Side-chain choices for an antibody against a NifU domain

Helices that mix nonpolar patches with charged side chains set a binder two chemical tasks. It must cover the greasy surface closely, and it must offer partners to the polar groups that lose their water as it does so. The site considered here, on the NIF system FeS cluster assembly NifU C-terminal domain-containing protein from Silvanigrellales, poses both.

Target sequence: MQNLEQYNAIKGFIDEKISPGVMAHGGEVNVISLENNILTLELSGSCGSCSIQAYTSESISNYILEEFPELDDVIVTDQ

Starting antibody Fv: VH: QVQLVQSGAEVKKPGASVKVSCKASGYTFTGDDINWMRQAPGQGLEWMGWIDDSNGETTYADKFQGRVTFTLDTSISTAYMELSRLRSDDTAVYYCARPDPPQFIRASVYWGQGTLVTVSS VL: DVVMTQSPLSLPVTLGQPASISCRSSQSPVSKYRKINLHWYLQKPGQSPQLLIYLVSNRASGVPDRFSGSGSGTDFTLKISRVEAEDVGVYYCMQLLRGLQTFGQGTKLEIK

The two are predicted to dock like this:
């Protein structure tokens, strides 16, 4: 049940602070899993350049790790 | 196009307060930080703190805690910085700045033009 | 509290020559971040600061590729491969740590 509270807090943050920015790029962010303090996200939708998508994933990962320091990692994948 | 336009220069006496405005235009509300910095003449940049433009939550740098207040008027897309009990070493150019939300960078990208506040007797 | 120390504070450079600016943080960053929240700004004469490099090594939009950033741990470097007249100004590093932003003292780059 504590994992559910952690998941809901992280999901809320993503919906409020991450998704709008991703949607502005024509994309979509989805939570894939939260296991062993590792959050896995998927970025999908509009395929911009790979270099733009790569540094966006790095930025998103750091942004979440700064908000939720209890996480060990944030992995951002694409389809 | 994102713009931050600040209020005009001010001259104040020691002990007074100053309130600088920062009007935002050209972007959709995203809940990102509005940061305040200052720069004394011939000196470097100094971060004063930030305010979340969605909920009004604030963080103040320790040096300014107790003397600075950040506020918002969301109806006119304007942030305010008020610095009280002014002294001569508060003479500086004051900047508002904010991130570019689609980049997920907390570093400020858009900067106001700066507001010179001069504190002199 | 974080202290950011830049070196040198004054940097006269001949046009077309390389330039290098160091920035040192007093606190070790959290090792799990992909990149440290270390950024570089340029303030040209009479202008507001502009973001130059973010997250150690990424160029901001519109920044020429002669600018590069690197570093790890507590030591970071901004390099300009060939200085041009438009590069004159004051360069600041900035670290975001635990919600607080700390600027270095600035490095004034000027053409000699």
């Amino acid at each position: 049940m504590q994992n559910l509270e952690q998941y809901n807090a992280i999901k809320g943050f993503i919906d409020e602070k991450i998704s709008p920015g991703v949607m502005a790029h024509g994309g979509e962010v989805n939570v894939i899993s939260l296991e062993n303090n590792i959050l896995t996200l998927e970025l999908s939708g509009s395929c911009g350049s790979c270099s733009i998508q790569a540094y966006t994933s790095e930025s998103i990962s750091n942004y979440i790790l700064e908000e939720f320091p209890e996480l060990d990692d944030v992995i951002v994948t694409d389809q | 196009q994102v713009q931050l336009v600040q209020s005009g220069a001010e001259v104040k006496k020691p002990g007074a307060s100053v309130k600088v405005s920062c009007k935002a235009s050209g972007y959709t509300f995203t809940g990102d930080d509005i940061n305040w910095m200052r720069q004394a003449p011939g000196q470097g940049l100094e971060w004063m703190g930030w305010i979340d433009d969605s909920n009004g939550e604030t963080t103040y740098a320790d040096k300014f805690q107790g003397r600075v207040t950040f506020t918002l008027d969301t109806s006119i897309s304007t942030a305010y910085m008020e610095l009280s009990r002014l002294r001569s070493d508060d003479t500086a150019v004051y900047y508002c700045a904010r991130p570019d939300p689609p980049q997920f960078i907390r570093a400020s990208v858009y900067w106001g033009q700066g507001t010179l506040v001069t504190v002199s007797s | 509290d974080v202290v950011m120390t830049q070196s040198p504070l004054s940097l006269p450079v001949t046009l077309g020559q390389p330039a290098s600016i160091s920035c040192r943080s007093s606190q070790s960053p959290v090792s799990k971040y992909r990149k440290i929240n270390l950024h570089w700004y340029l303030q040209k004469p009479g202008q507001s600061p502009q973001l130059l490099i973010y997250l150690v090594s990424n160029r901001a939009s519109g920044v020429p590729d002669r600018f590069s950033g690197s570093g790890s741990g507590t030591d970071f470097t901004l390099k300009i491969s060939r200085v041009e007249a438009e590069d004159v100004g004051v360069y600041y590093c900035m670290q975001l740590l635990r919600g607080l932003q700390t600027f270095g003292q600035g490095t004034k780059l000027e053409i000699k």

HC and LC mark the antibody's heavy and light chains, each numbered sequentially, and residues without a chain label belong to the target. Every structure and effect on binding comes from a computer prediction, and none is measured.

Design 1. HC R106P comes with LC Y33R. HC Arg106, in CDR-H3, rests on Tyr63 and forms a salt bridge with Glu66, while LC Tyr33, in CDR-L1, grazes Leu65. My read on the prediction: probably a loss in affinity, so the starting design stays. No reliable pose emerges. Proline cannot keep the salt bridge, but either substitution could be responsible.

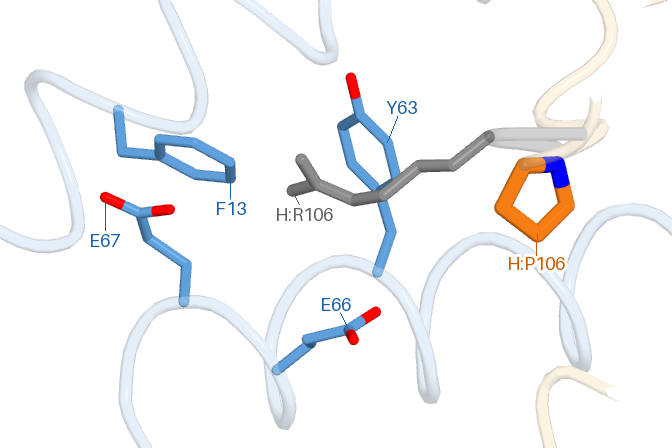
HC R106P is laid onto the earlier pose near Phe13, Tyr63, Glu66 and Glu67, with the old side chain gray, the new one orange and target residues blue. The close-ups each come from a single predicted structure, whose polar contacts are dashed; the text counts only contacts that most of the models share.

Design 2. HC R106P, again replacing the arginine on Tyr63 and Glu66, is paired with HC I34V, at a CDR-H1 position without steady target contact. The variant is expected to fall short of the starting design in binding, and its pose is uncertain. As the shared substitution in two losses, the proline is the likelier cause.

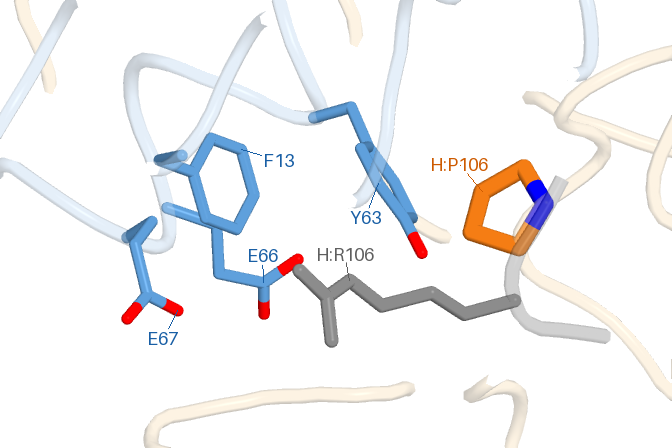
HC R106P is overlaid on the earlier pose beside Phe13, Tyr63, Glu66 and Glu67.

Design 3. Here HC P101Y replaces a CDR-H3 proline that has no consistent contact with the target. Predicted binding is diminished, and the proline stays. The variant cannot be placed with confidence. Perhaps proline holds the loop in shape, or tyrosine is too large for the space.

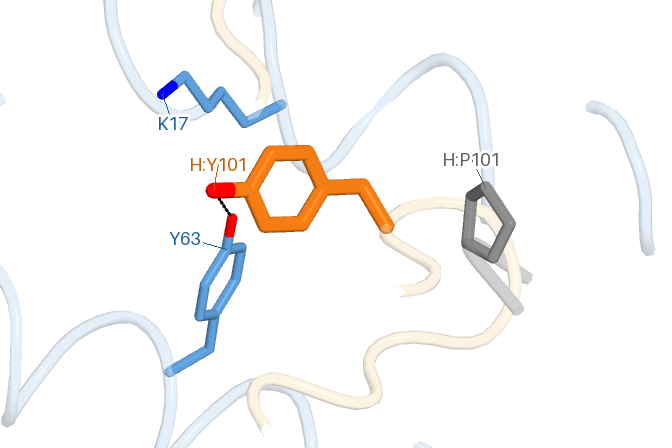
HC P101Y is shown with Lys17 and Tyr63.

Design 4. HC I105T changes a CDR-H3 isoleucine that brushes Ser59. In the model it makes the antibody bind better, and it is carried forward. The threonine only skims Tyr63, but HC Asp33 gains a salt bridge with Lys17 and HC Phe104 reaches His25, while HC Gln103 loses a backbone hydrogen bond to Ser59. A smaller side chain may let its neighbors settle more favorably.

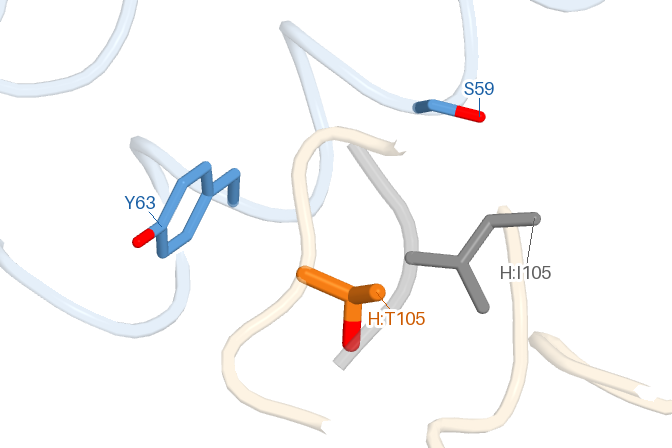
HC I105T appears beside Ser59 and Tyr63.

Design 5. HC D52T accompanies HC F104W. HC Asp52, in CDR-H2, pairs with Lys17 near the like-charged Glu16, and HC Phe104 nestles among Ile18, Gly21, Val22, His25, Thr56, Ser59 and Ile60. Against the best design so far, the pair is predicted to leave a poorer binder and is dropped. There is no dependable pose to inspect. Tryptophan may overfill the pocket, though losing the aspartate's charge could also matter.

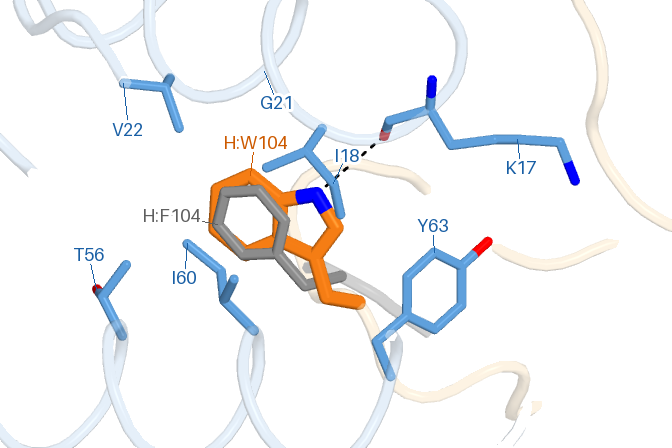
HC F104W is shown among Ile18, Gly21, Val22, Thr56, Ile60 and Tyr63.

Design 6. HC S54G removes a CDR-H2 hydroxyl that hydrogen-bonds to Glu16, and HC T105P replaces the threonine skimming Tyr63. I read the prediction as a large loss in affinity, and neither is kept. The binding geometry is unresolved. Glycine loosens a backbone and proline constrains it, so either loop might be disturbed.

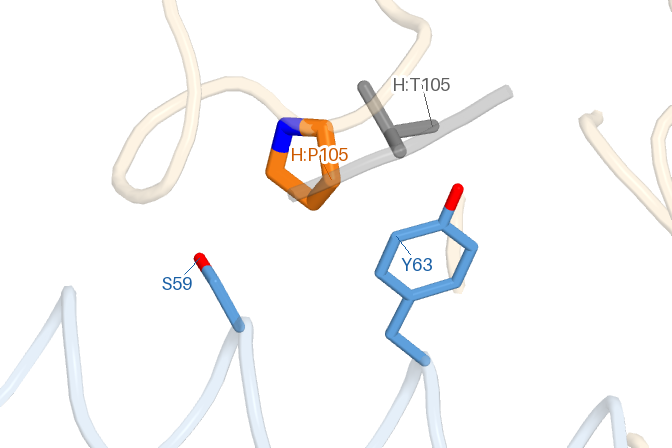
HC T105P is drawn with Ser59 and Tyr63.

Design 7. HC D32F joins LC K35L. HC Asp32, in CDR-H1, scarcely reaches Lys17, while LC Lys35, in CDR-L1, lies against Glu58 and makes a backbone hydrogen bond to Asn62. This variant is expected to surpass the best design so far in binding, and both substitutions are kept. The leucine retains those contacts and adds packing against Tyr55, Ser59 and Asn62, and HC Phe104 gains Tyr63. HC Phe32 only grazes Lys17. Broader nonpolar contact may help, but this comparison cannot divide the credit.

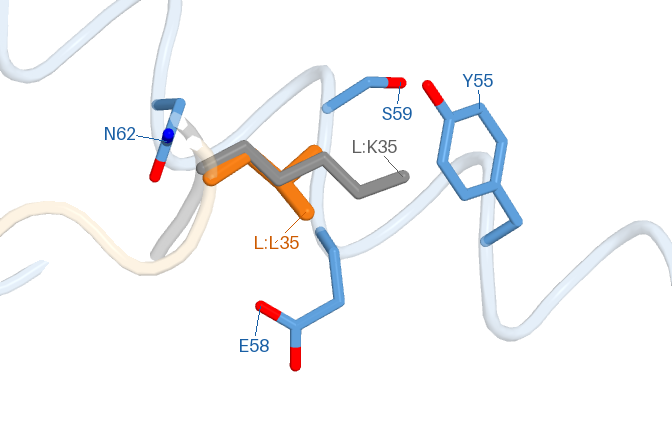
LC K35L is shown with Tyr55, Glu58, Ser59 and Asn62.

Design 8. Here LC L35K restores lysine in place of the leucine on Tyr55, Glu58, Ser59 and Asn62. Computed binding is essentially unaffected, so leucine stays. Lysine misses Ser59 but keeps the backbone bond and the other packing, probably through its hydrocarbon stem. This hints that HC D32F contributes to the previous gain, although its contacts do not explain how.

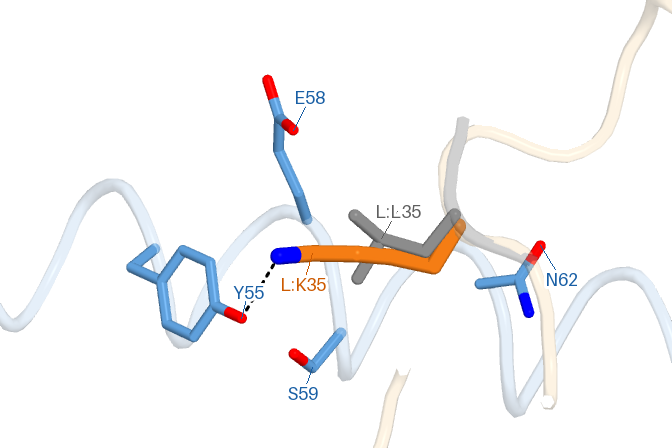
LC L35K appears with Tyr55, Glu58, Ser59 and Asn62.

Design 9. LC N58W replaces a CDR-L2 asparagine that touches Tyr55 and hydrogen-bonds to it. The modelled antibody binds about the same, and the substitution is set aside. Tryptophan keeps the packing without the bond, and LC Arg34 loses a hydrogen bond to Ser61. The larger ring may roughly compensate.

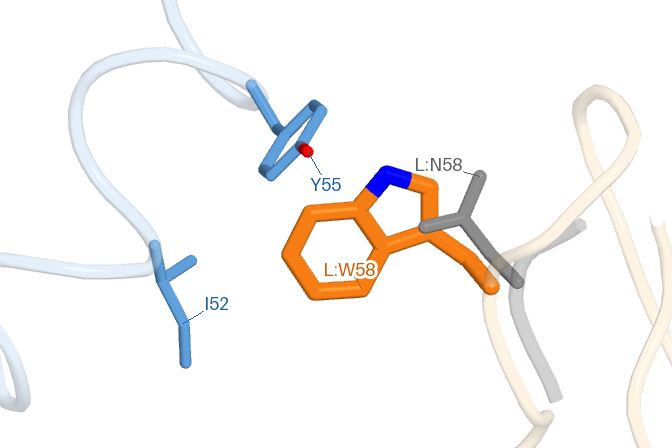
LC N58W is drawn near Ile52 and Tyr55.

Design 10. HC D52E lengthens the acidic side chain that pairs with Lys17. Against the best design so far, it is predicted to leave binding about unchanged, so aspartate remains. Glutamate gives up the salt bridge and sits near the like-charged Glu67. That this is tolerated suggests the bridge contributes little.

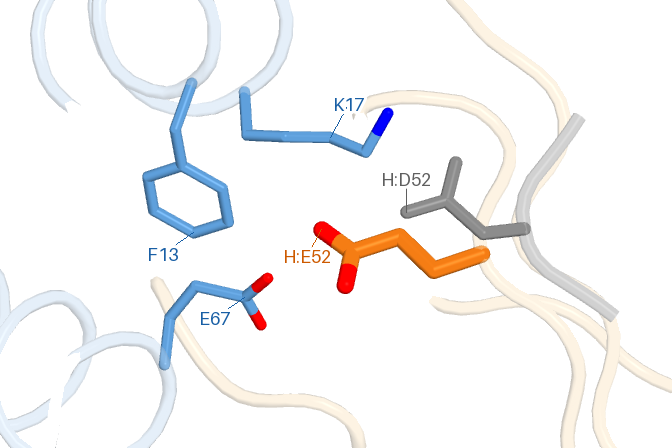
HC D52E is shown with Phe13, Lys17 and Glu67.

Design 11. HC F104V shrinks the side chain that spans the pocket from Ile18 and Val22 to Ile60 and Tyr63. My read on the model: probably a steep drop in affinity, so phenylalanine stays. Valine touches only Tyr55, Ser59 and Tyr63. HC Pro101 loses its packing with Pro20, and LC Asn58 leaves Tyr55. New LC contacts with Leu65 and Glu66 apparently cannot make up for an underfilled pocket.

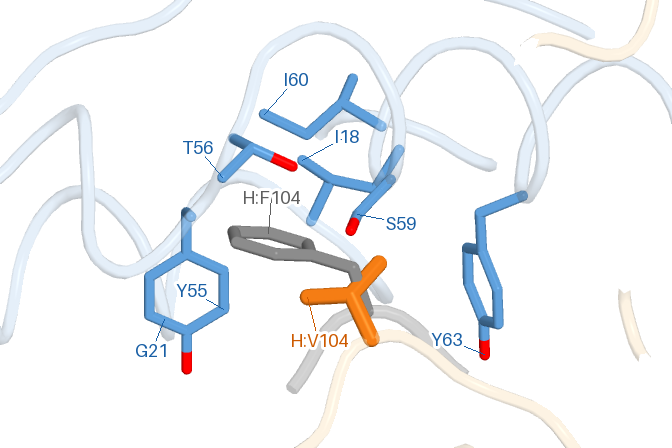
HC F104V appears among Ile18, Gly21, Tyr55, Ser59, Ile60 and Tyr63.

Design 12. LC L35Y and LC N58R replace the leucine on Tyr55, Glu58, Ser59 and Asn62 and the asparagine bonded to Tyr55. The variant is expected to roughly equal the best design so far in binding and is not adopted. The tyrosine covers Tyr55 and Glu58 and keeps the backbone bond to Asn62, while the arginine simply leans on Tyr55. A bond made by the backbone may explain why LC position 35 accepts such different side chains.

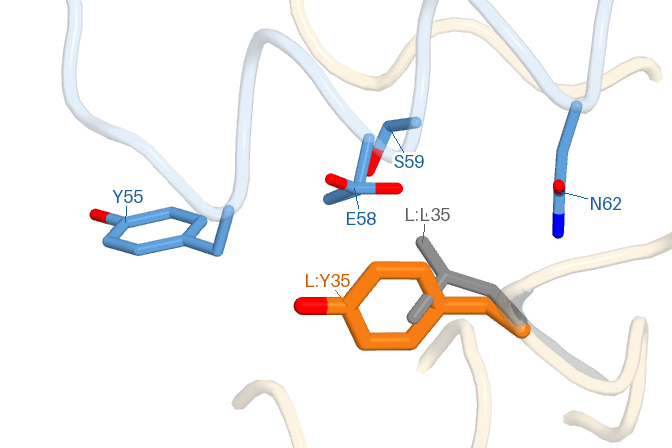
LC L35Y is drawn with Tyr55, Glu58, Ser59 and Asn62.

Design 13. Here HC Q103L changes a CDR-H3 glutamine now in only faint contact with Ser59. Predicted binding is enhanced, and the substitution is carried forward. Leucine touches Ser59 just as lightly. Elsewhere, LC Lys32 gains packing against Leu65 and LC Asn58 loses its hydrogen bond to Tyr55. These contacts do not clearly explain the gain.

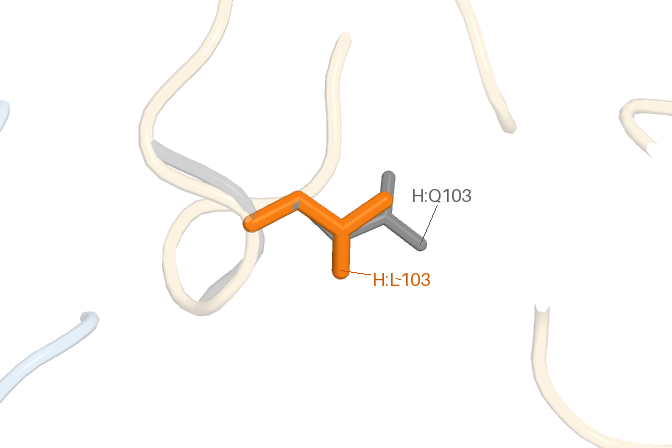
HC Q103L is shown with no target residue close enough to draw.

Design 14. HC P102F is combined with LC L35K. HC Pro102 sits on Gly21 and His25 with a backbone hydrogen bond to His25, and LC Leu35 lies on Glu58 and Ser59. The pair makes the modelled antibody bind worse and is dropped. Phenylalanine touches Ala24 and His25 without the bond, and lysine keeps only the backbone bond to Asn62. Since LC L35K alone is neutral in design 8, losing the proline is the likelier cause.

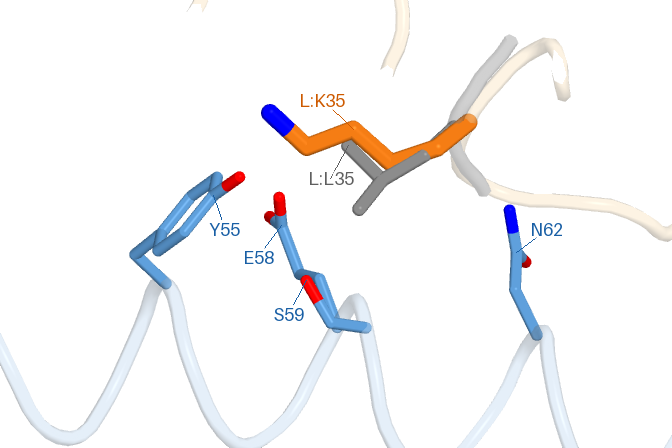
LC L35K is shown beside Tyr55, Glu58, Ser59 and Asn62.

Design 15. HC T105L enlarges the threonine at the edge of Tyr63. Against the best design so far, it is predicted to leave a far poorer binder, so threonine stays. Leucine finds no steady contact, HC Gly31 and HC Asp33 lose their bonds to Lys17, and HC Pro101 leaves Pro20. New contacts with Glu16, Tyr55 and Glu66 suggest that the extra bulk shifts the antibody into a less favorable position.

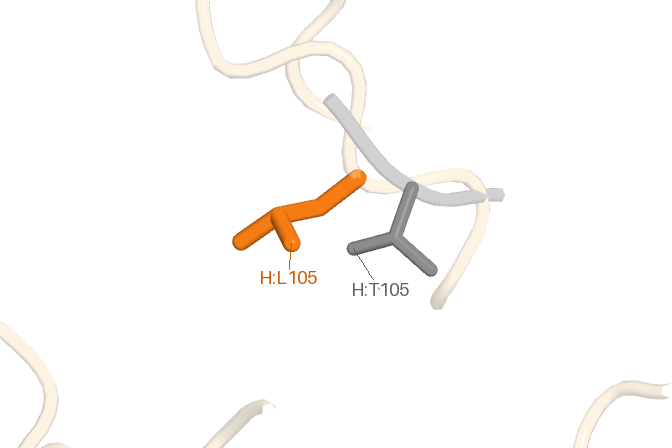
HC T105L is shown with the old binder laid onto the new pose and no target residue close enough to draw.

Design 16. HC R106L replaces the arginine that lies on Tyr63 and now pairs with Glu67. I read this as a large predicted loss in affinity, and arginine is retained. Leucine still packs against Tyr63 but cannot form a salt bridge. Positive charge therefore seems important here, which also fits both proline variants.

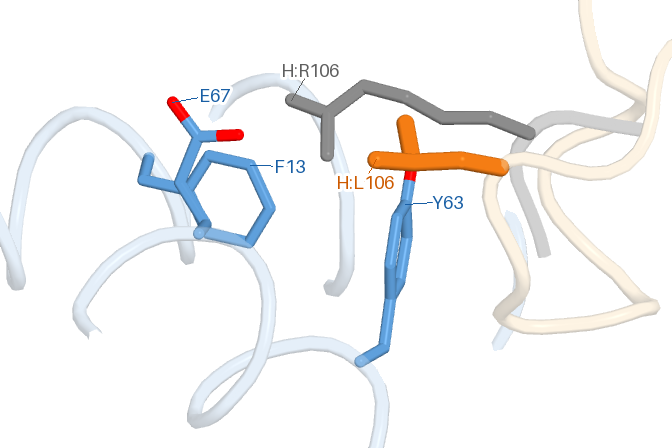
HC R106L appears with Phe13, Tyr63 and Glu67.

Design 17. LC R34Y comes with LC N58R. LC Arg34, in CDR-L1, touches Glu58 and Ser61, pairs with Asp73, and hydrogen-bonds to Asn62 and the Val74 backbone. LC Asn58 rests on Tyr55. The variant is expected to surpass the best design so far in binding, and both substitutions are kept. Tyrosine trades the Asp73 salt bridge for a hydrogen bond, retains the other contacts and takes over Leu65 from LC Lys32. LC Arg58 adds a salt bridge with Glu58 and hydrogen bonds to Ser59 and the Tyr55 backbone. Either could help, but the arginine lacks these bonds in design 12, so its value probably depends on its neighbors.

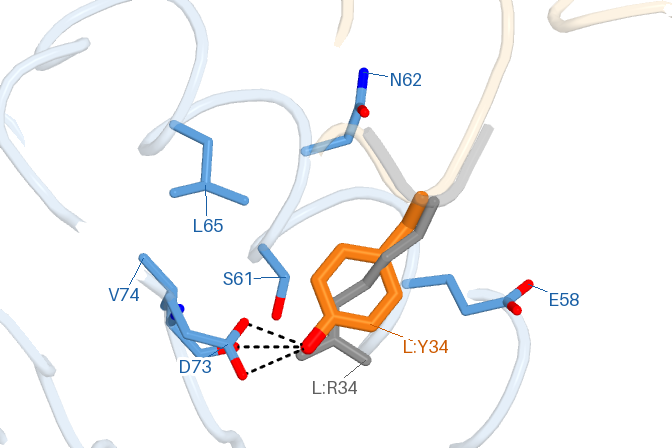
LC R34Y is drawn with Glu58, Ser61, Asn62, Leu65, Asp73 and Val74.

Design 17 is the best overall and is predicted to bind far better than the start. It carries HC D32F, HC Q103L, HC I105T, LC R34Y, LC K35L and LC N58R.

Final sequence: VH: QVQLVQSGAEVKKPGASVKVSCKASGYTFTGFDINWMRQAPGQGLEWMGWIDDSNGETTYADKFQGRVTFTLDTSISTAYMELSRLRSDDTAVYYCARPDPPLFTRASVYWGQGTLVTVSS VL: DVVMTQSPLSLPVTLGQPASISCRSSQSPVSKYYLINLHWYLQKPGQSPQLLIYLVSRRASGVPDRFSGSGSGTDFTLKISRVEAEDVGVYYCMQLLRGLQTFGQGTKLEIK

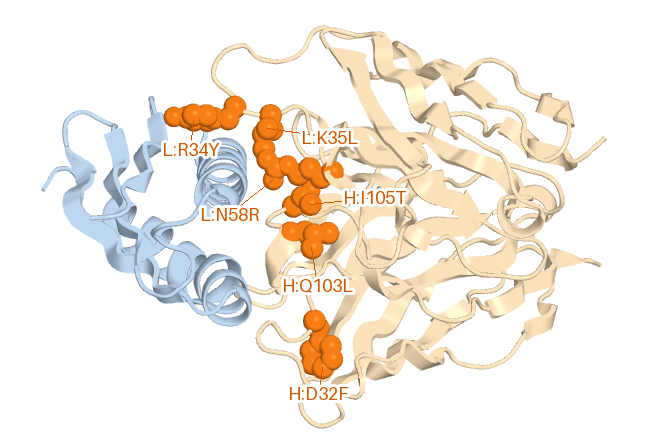
The final complex has the target in pale blue and the antibody in pale orange, with side chains that differ from the start as orange spheres.

The predictions favor an interface built around CDR-H3, with HC Phe104 filling the nonpolar pocket between helices and HC Arg106 lying across Tyr63 to reach Glu66 or Glu67. Around these, they prefer prolines at HC 101 and 102, leucine at HC 103 and a small threonine at HC 105. Phenylalanine at HC 32 may also help, despite little direct contact.

On the LC, they favor tyrosine at 34 together with arginine at 58, which combine packing with polar partners for Asp73 and Glu58. LC 35 is more forgiving, keeping its backbone bond to Asn62 as leucine, lysine or tyrosine. The predictions argue most strongly against shrinking HC 104, removing the charge at HC 106 or adding bulk at HC 105. Aromatic replacements for the CDR-H3 prolines also look unfavorable, as do new prolines in that loop and tryptophan at HC 104, though most of that evidence comes from paired substitutions.